# Mutating a nanobody against RimM

A leucine on a strand of the bacterial ribosome maturation factor RimM offers a hydrophobic foothold between an acidic loop and the tail of the chain. The binder is a nanobody modelled over this site. Nothing here has been assayed: all structures and effects on binding are computed predictions.

Target sequence: MGVHEAKAYVGSLCEITWKDRAGNTHVTLATIEDARYVPLYGAYLITDAEDIRLDQVVAIQVAEVAMQKAA

Starting nanobody: EVQLQASGGGLVQAGGSLRLSCAASGSNFRMLMSAWYRQSPGKERELVAKSGRRRTSYADSVKGRFTISNDAAKNTVDLQMNSLKPEDTAVYYCNAIFLEGDTEVRDYVAVWGQGTQVTVSS

Modelled complex:
């Protein structure tokens, strides 16, 4: 997934599936704040939870969050 | 079903401190993200502090004075408020997103707590 494609998710709460350097799969729930190239470091998702390298991202999906009504 | 209970509000003089606590009750849920909001009379509810998995953020008006922290073992999120000012007077609300279940299907549920009043006198 490239930076241009990832920018379509900016402002959305997303479920981000990514693999670390050891090959372990992680799922991070985060609001994507930006997707951009960082000179000398590569492309990143900038989120409210953590920053994630785009070359490690497997999938991005807009998260479905149910609002629990007051009991 | 998950419930959030906010506590720790009260009356304090300017320059004082308060610690707000928000405790989750329920079973088979894991807290993923949490936040504190506040609302003053005649104003819209505003985000005060937010805690994600590895990052926290704060409204500019509270940076350096307020600290959000989590205790995963107790399922609580706290807001330590130092150097309080009269303009911090508001009803404070906690909010969190929970993950239900540990299966392949990830169900996210957002929950609001009741408000707790904070009043800072000059």
């Amino acid at each position: 997934m490239g930076v241009h494609e990832a920018k379509a998710y900016v402002g959305s709460l997303c479920e981000i599936t990514w693999k670390d350097r050891a090959g372990n799969t992680h799922v991070t729930l985060a609001t994507i704040e930006d997707a951009r190239y960082v000179p000398l470091y590569g492309a990143y998702l900038i989120t409210d939870a953590e920053d994630i390298r785009l070359d490690q991202v497997v999938a991005i999906q807009v998260a479905e969050v149910a609002m629990q009504k007051a009991a | 079903e998950v419930q959030l209970q906010a506590s720790g509000g009260g009356l304090v003089q300017a320059g004082g401190s308060l610690r707000l606590s928000c405790a989750a009750s329920g079973s088979n849920f894991r807290m993923l993200m949490s936040a504190w909001y506040r609302q003053s009379p005649g104003k819209e509810r505003e985000l005060v502090a937010k805690s994600g998995r590895r990052r926290t953020s704060y409204a500019d008006s509270v940076k350096g004075r307020f600290t959000i922290s989590n205790d995963a073992a107790k399922n609580t999120v706290d807001l330590q408020m130092n150097s309080l000012k009269p303009e911090d007077t508001a009803v404070y609300y906690c909010n969190a997103i929970f993950l239900e279940g540990d299966t392949e299907v990830r169900d996210y549920v957002a929950v609001w707590g009741q408000g707790t009043q904070v009043t800072v006198s000059s």

Numbering runs sequentially along each chain, without an antibody scheme. Of the nanobody's binding loops, CDR1 covers that leucine, target Leu29, CDR2 meets the acidic loop, and CDR3 follows the tail. Each mutant is built on and compared with the working design, the best so far, which changes only when predicted binding improves.

## Glutamate in place of Arg55 and Tyr108

Binder Arg55 forms a salt bridge with target Asp51, hydrogen-bonds to the backbone of Thr47 and Ala49, and rests against Asp48. Binder Tyr108 hydrogen-bonds to target Glu15, pairs backbones with Ala66, and covers Leu29, Ala63 and Val65.

The double mutation is predicted to reduce affinity. No reliable binding arrangement emerges, plausibly because both glutamates would face acidic partners.

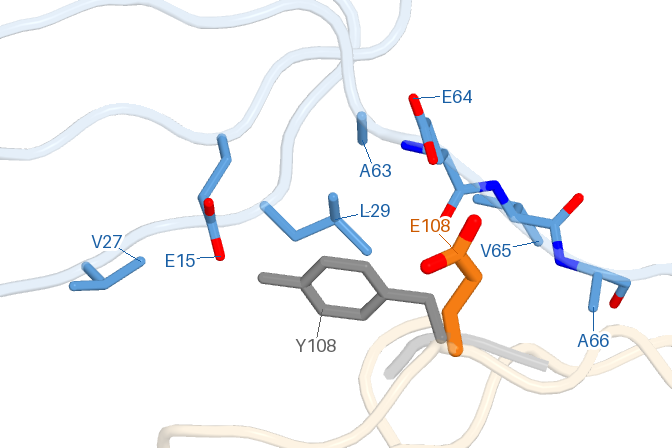
Glutamate (orange) in place of Tyr108 (gray), overlaid on the earlier pose, with target residues including Glu15 and Leu29 in blue. Only one of the repeated predictions is pictured each time, with dashes for its possible hydrogen bonds; the text follows the consensus of the predictions, so the two can differ.

## Glycine in place of Arg55 and Tyr108

Glycines remove the side chains that reach target Asp51 and Glu15. Predicted binding is impaired, and the nanobody's placement is uncertain. Since no negative charge is introduced, the original side chains or their backbone preferences probably matter in themselves.

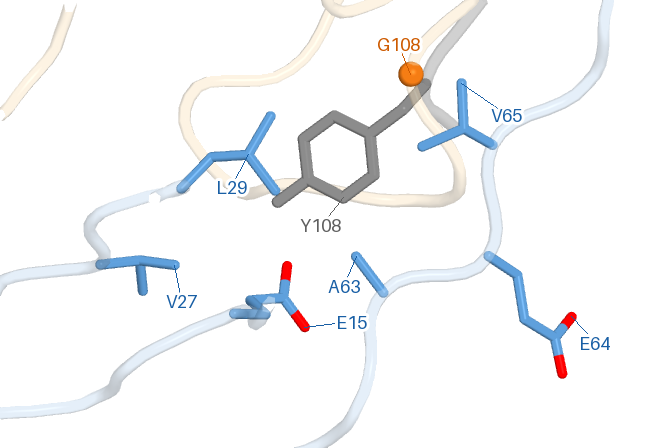
Glycine in place of Tyr108, overlaid on the earlier pose near target Glu15, Leu29 and Val65.

## Glutamate in place of Arg55, tryptophan in place of Ile97

Binder Arg55 engages the acidic loop, while Ile97 in CDR3 touches target Leu29. For this pair of mutations, computed binding worsens. No convincing complex forms, and charge repulsion or crowding by tryptophan could be responsible.

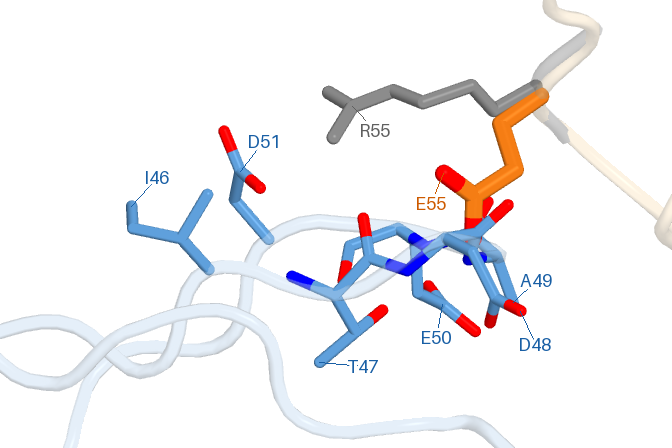
Glutamate in place of Arg55, overlaid on the earlier pose near target Asp48 and Asp51.

## Isoleucine in place of Arg53, serine in place of Arg54

In CDR2, Arg53 only grazes target Ala49 and Glu50. Binder Arg54 pairs backbones with the former and makes a salt bridge with the latter.

These mutations are predicted to leave affinity about the same. Ile53 remains peripheral, while Ser54 loses the salt bridge but keeps the backbone pairing and adds a hydrogen bond to target Ala49. The salt bridge appears replaceable.

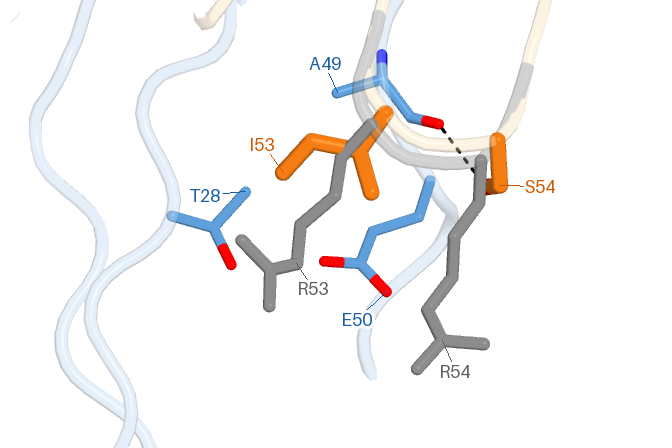
Isoleucine in place of Arg53 and serine in place of Arg54, with target Thr28, Ala49 and Glu50.

## Leucine in place of Gly52, methionine in place of Arg54

Binder Gly52 skims target Asp48 and Ala49, and binder Arg54 pairs with target Glu50. Modelled binding is impaired under these mutations. No dependable pose results, perhaps because leucine needs more room than the acidic loop leaves.

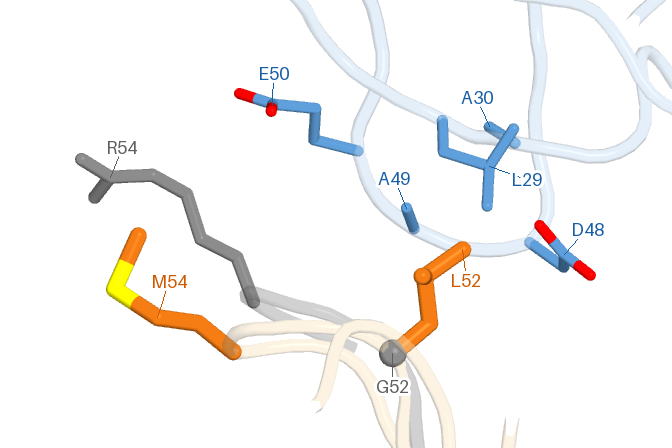
Leucine in place of Gly52 and methionine in place of Arg54, overlaid on the earlier pose near target Asp48, Ala49 and Glu50.

## Phenylalanine in place of Lys50, lysine in place of Tyr108

Lys50 in CDR2 forms a salt bridge with target Asp48, while binder Tyr108 spans target Glu15 and Leu29. Here predicted binding worsens, leaving the interface unresolved. Phenylalanine cannot form a salt bridge and lysine lacks a flat packing surface, so either may contribute.

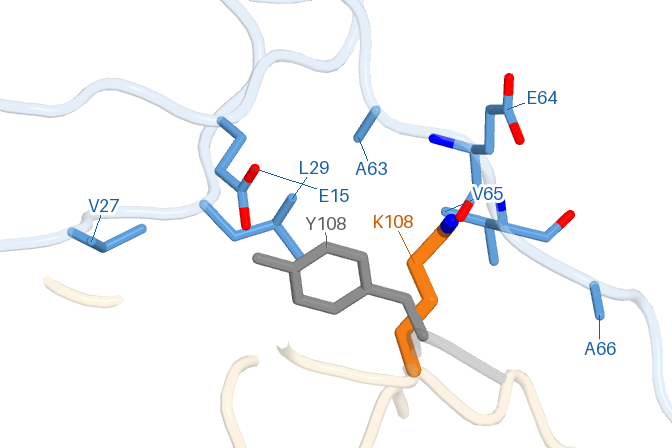
Lysine in place of Tyr108, overlaid on the earlier pose near target Glu15, Leu29 and Val65.

## Isoleucine in place of Tyr108, methionine in place of Ala110

Both original residues pair backbones with target Ala66. Binder Ala110 also pairs with target Gln68 and touches Met67. The mutations are expected to reduce affinity. The new contacts are uncertain, although losing tyrosine's ring and hydroxyl is a plausible cause.

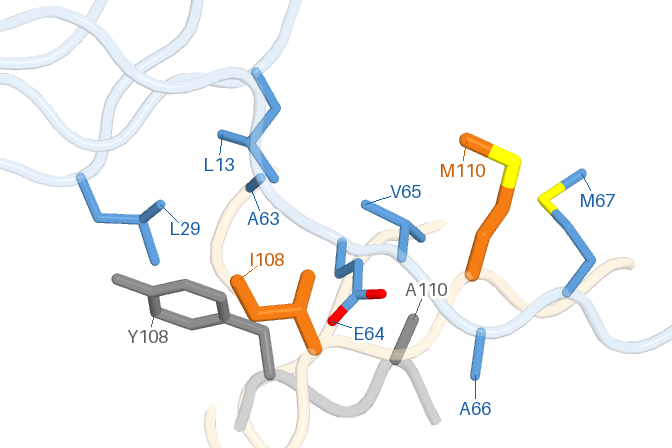
Isoleucine in place of Tyr108 and methionine in place of Ala110, with target Leu29, Val65 and Met67.

## Tyrosine in place of Leu32 and Arg106

Leu32 in CDR1 leans on target Leu29. Arg106 in CDR3 makes a salt bridge with target Glu15 and lies against Val27. With two tyrosines, computed binding is impaired and no clear pose appears. Lost charge pairing or added bulk may explain this.

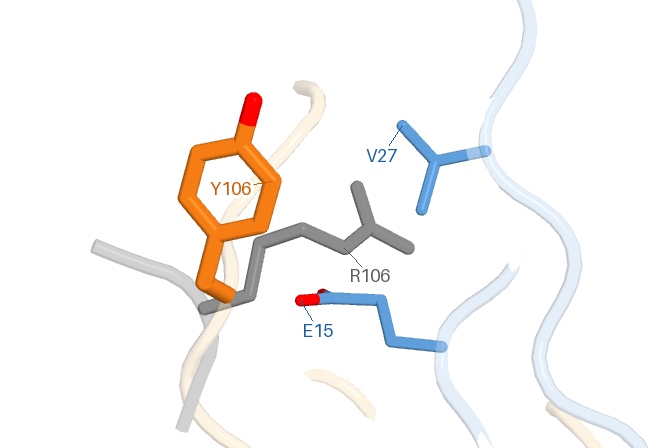
Tyrosine in place of Arg106, overlaid on the earlier pose near target Glu15 and Val27.

## Alanine in place of Leu32, asparagine in place of Arg54

These mutations shorten side chains that touch target Leu29 and Glu50, respectively. Predicted binding roughly holds, so the starting nanobody remains the working design.

Binder Ala32 scarcely reaches the leucine, while Asn54 keeps its backbone pairing and hydrogen-bonds to the glutamate. Gains elsewhere may compensate: binder Arg53 hydrogen-bonds to target Thr28, and binder Arg106 settles against target Glu15.

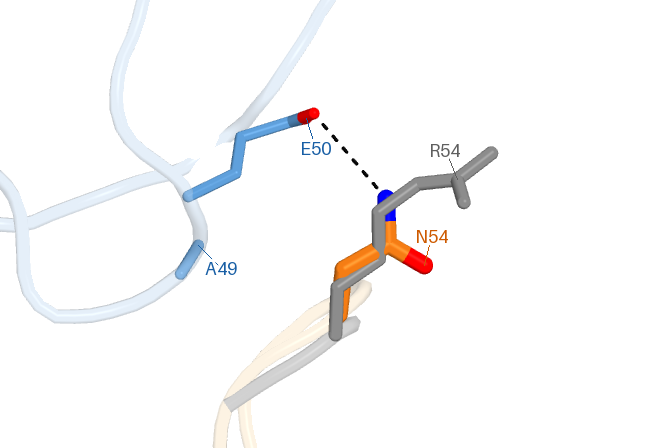
Asparagine in place of Arg54, with target Ala49 and Glu50.

## Tyrosine in place of Phe29, alanine in place of Gly52

Phe29 in CDR1 makes no consistent target contact, and binder Gly52 only brushes target Asp48 and Ala49. The pair is predicted to enhance affinity, and this mutant becomes the working design.

Binder Tyr29 still lacks a regular partner, but Ala52 nestles against target Ala49. Its methyl group may fill a space too small for leucine, although neither mutation is tested alone. Elsewhere, binder Met33 and Gln114 gain contacts with target Leu13 and Ala71, while binder Arg54, Ile97 and Tyr108 lose some packing.

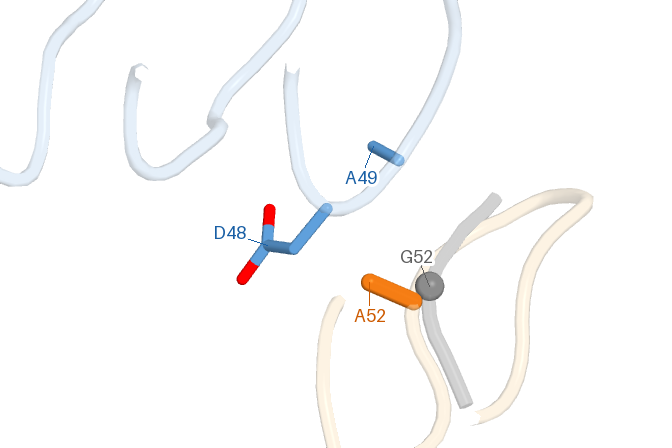
Alanine in place of Gly52, with target Asp48 and Ala49.

## Isoleucine in place of Met33, glutamine in place of Ala110

Met33 in CDR1 touches target Leu13 and Leu29, and binder Ala110 runs along target Ala66 to Gln68. Modelled binding is improved, and both mutations are carried forward.

Binder Ile33 packs only against target Leu29, while binder Gln110 keeps alanine's contacts and Gln114 loses its hydrogen bond. These contacts do not explain the gain.

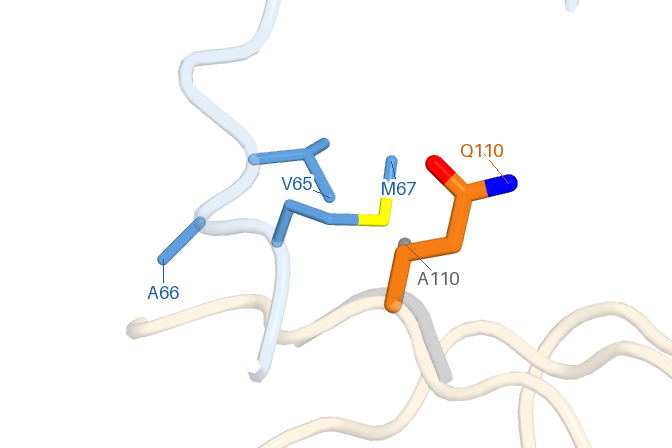
Glutamine in place of Ala110, with target Val65, Ala66 and Met67.

## Arginine in place of Tyr108, glycine in place of Gln110

Binder Tyr108 now covers target Glu15, Leu29 and Val65, and both original residues pair backbones with the tail. For this mutant, predicted binding worsens sharply, with no trustworthy pose. Arginine may substitute poorly for the ring, and glycine's flexibility may loosen the pairing.

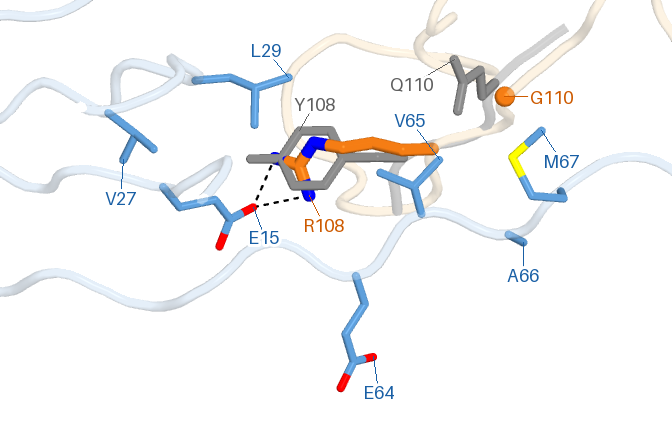
Arginine in place of Tyr108 and glycine in place of Gln110, with target Glu15, Leu29 and Met67.

## Isoleucine in place of Arg53, phenylalanine in place of Val109

In the working design, Arg53 hydrogen-bonds to target Thr28 and forms a salt bridge with Glu50. Val109 in CDR3 touches target Gln68. The mutations are predicted to reduce affinity.

Binder Ile53 trades those polar contacts for packing against target Ala49, and binder Phe109 touches target Ala66 and Gln68. Isoleucine's earlier tolerance casts suspicion on phenylalanine, but Arg53 had fewer contacts to lose then.

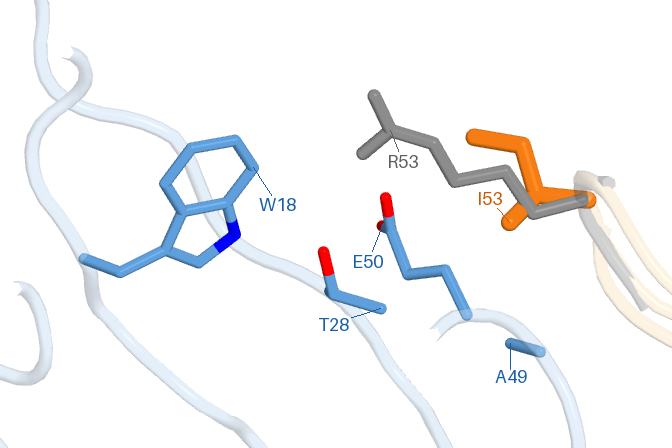
Isoleucine in place of Arg53, with target Thr28, Ala49 and Glu50.

## Arginine in place of Tyr108, serine in place of Val109

These mutations remove the ring over target Leu29 and the nonpolar side chain against target Gln68. Computed binding is severely impaired, and the nanobody finds no settled position. Every mutant lacking Tyr108 so far fares worse, which suggests that it matters, though each carries a second mutation.

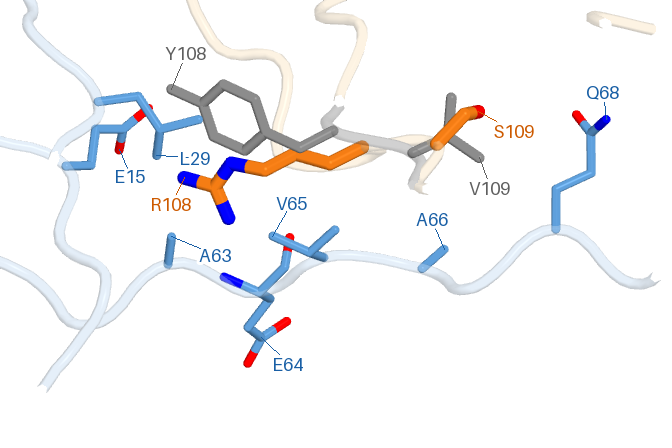
Arginine in place of Tyr108 and serine in place of Val109, overlaid on the earlier pose near target Glu15, Leu29 and Gln68.

## Glycine in place of Arg53, lysine in place of Arg54

Binder Arg53 engages target Thr28 and Glu50, while binder Arg54 retains only its backbone bond to target Ala49. Here predicted binding improves, and the mutant becomes the working design.

Both new residues merely graze target Ala49, so their contacts do not account for the result. Glycine may let CDR2 turn with less strain.

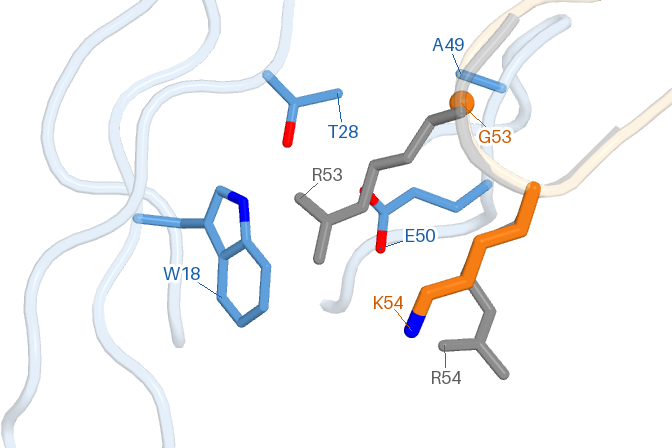
Glycine in place of Arg53 and lysine in place of Arg54, with target Thr28, Ala49 and Glu50.

## Leucine in place of Lys50, tyrosine in place of Ile97

Binder Lys50 keeps its salt bridge to target Asp48, and binder Ile97 sits just within reach of target Leu13, Leu29 and Val65. The pair is predicted to reduce affinity greatly. No credible complex emerges, possibly because leucine forfeits the charge pairing or tyrosine crowds the hydrophobic patch.

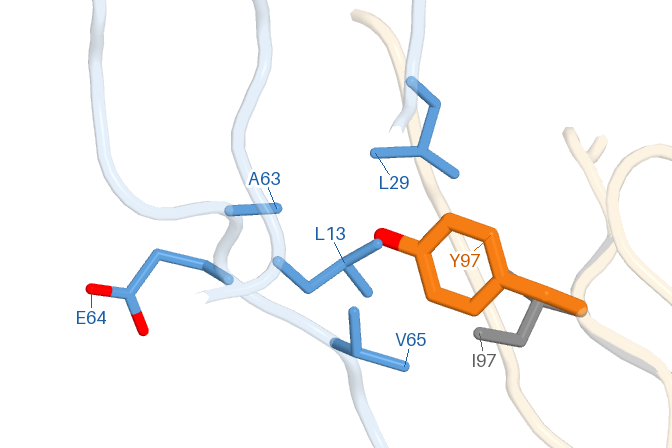
Tyrosine in place of Ile97, overlaid on the earlier pose near target Leu13, Leu29 and Val65.

## The resulting design and what RimM asks of a binder

The best design carries Tyr29, Ile33, Ala52, Gly53, Lys54 and Gln110. Its predicted binding is far better than that of the starting nanobody, although the modelled interface is only moderately certain.

Final sequence: EVQLQASGGGLVQAGGSLRLSCAASGSNYRMLISAWYRQSPGKERELVAKSAGKRTSYADSVKGRFTISNDAAKNTVDLQMNSLKPEDTAVYYCNAIFLEGDTEVRDYVQVWGQGTQVTVSS

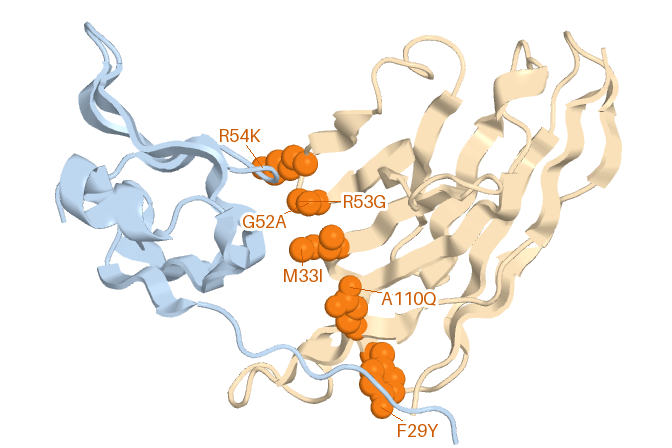
The whole final complex, with the target pale blue, the binder pale orange, and side chains that differ from the start as orange spheres.

Because the mutations come in pairs, preferences at single positions are inferences. The predictions favor positive side chains at binder positions 50, 55 and 106, facing target Asp48, Asp51 and Glu15, respectively. They also favor tyrosine at binder position 108, which combines a hydrogen bond to target Glu15 with packing over Leu29, Ala63 and Val65. Aliphatic residues at binder positions 32 and 33 cover the same leucine, while the backbone at position 110 pairs with target Ala66 and Gln68.

Within CDR2, the predictions favor a small alanine at position 52 and do not require arginine at 53 or 54. They argue against replacing binder Tyr108, removing the positive charge at 50 or 55, and introducing bulky side chains at 52 or 97.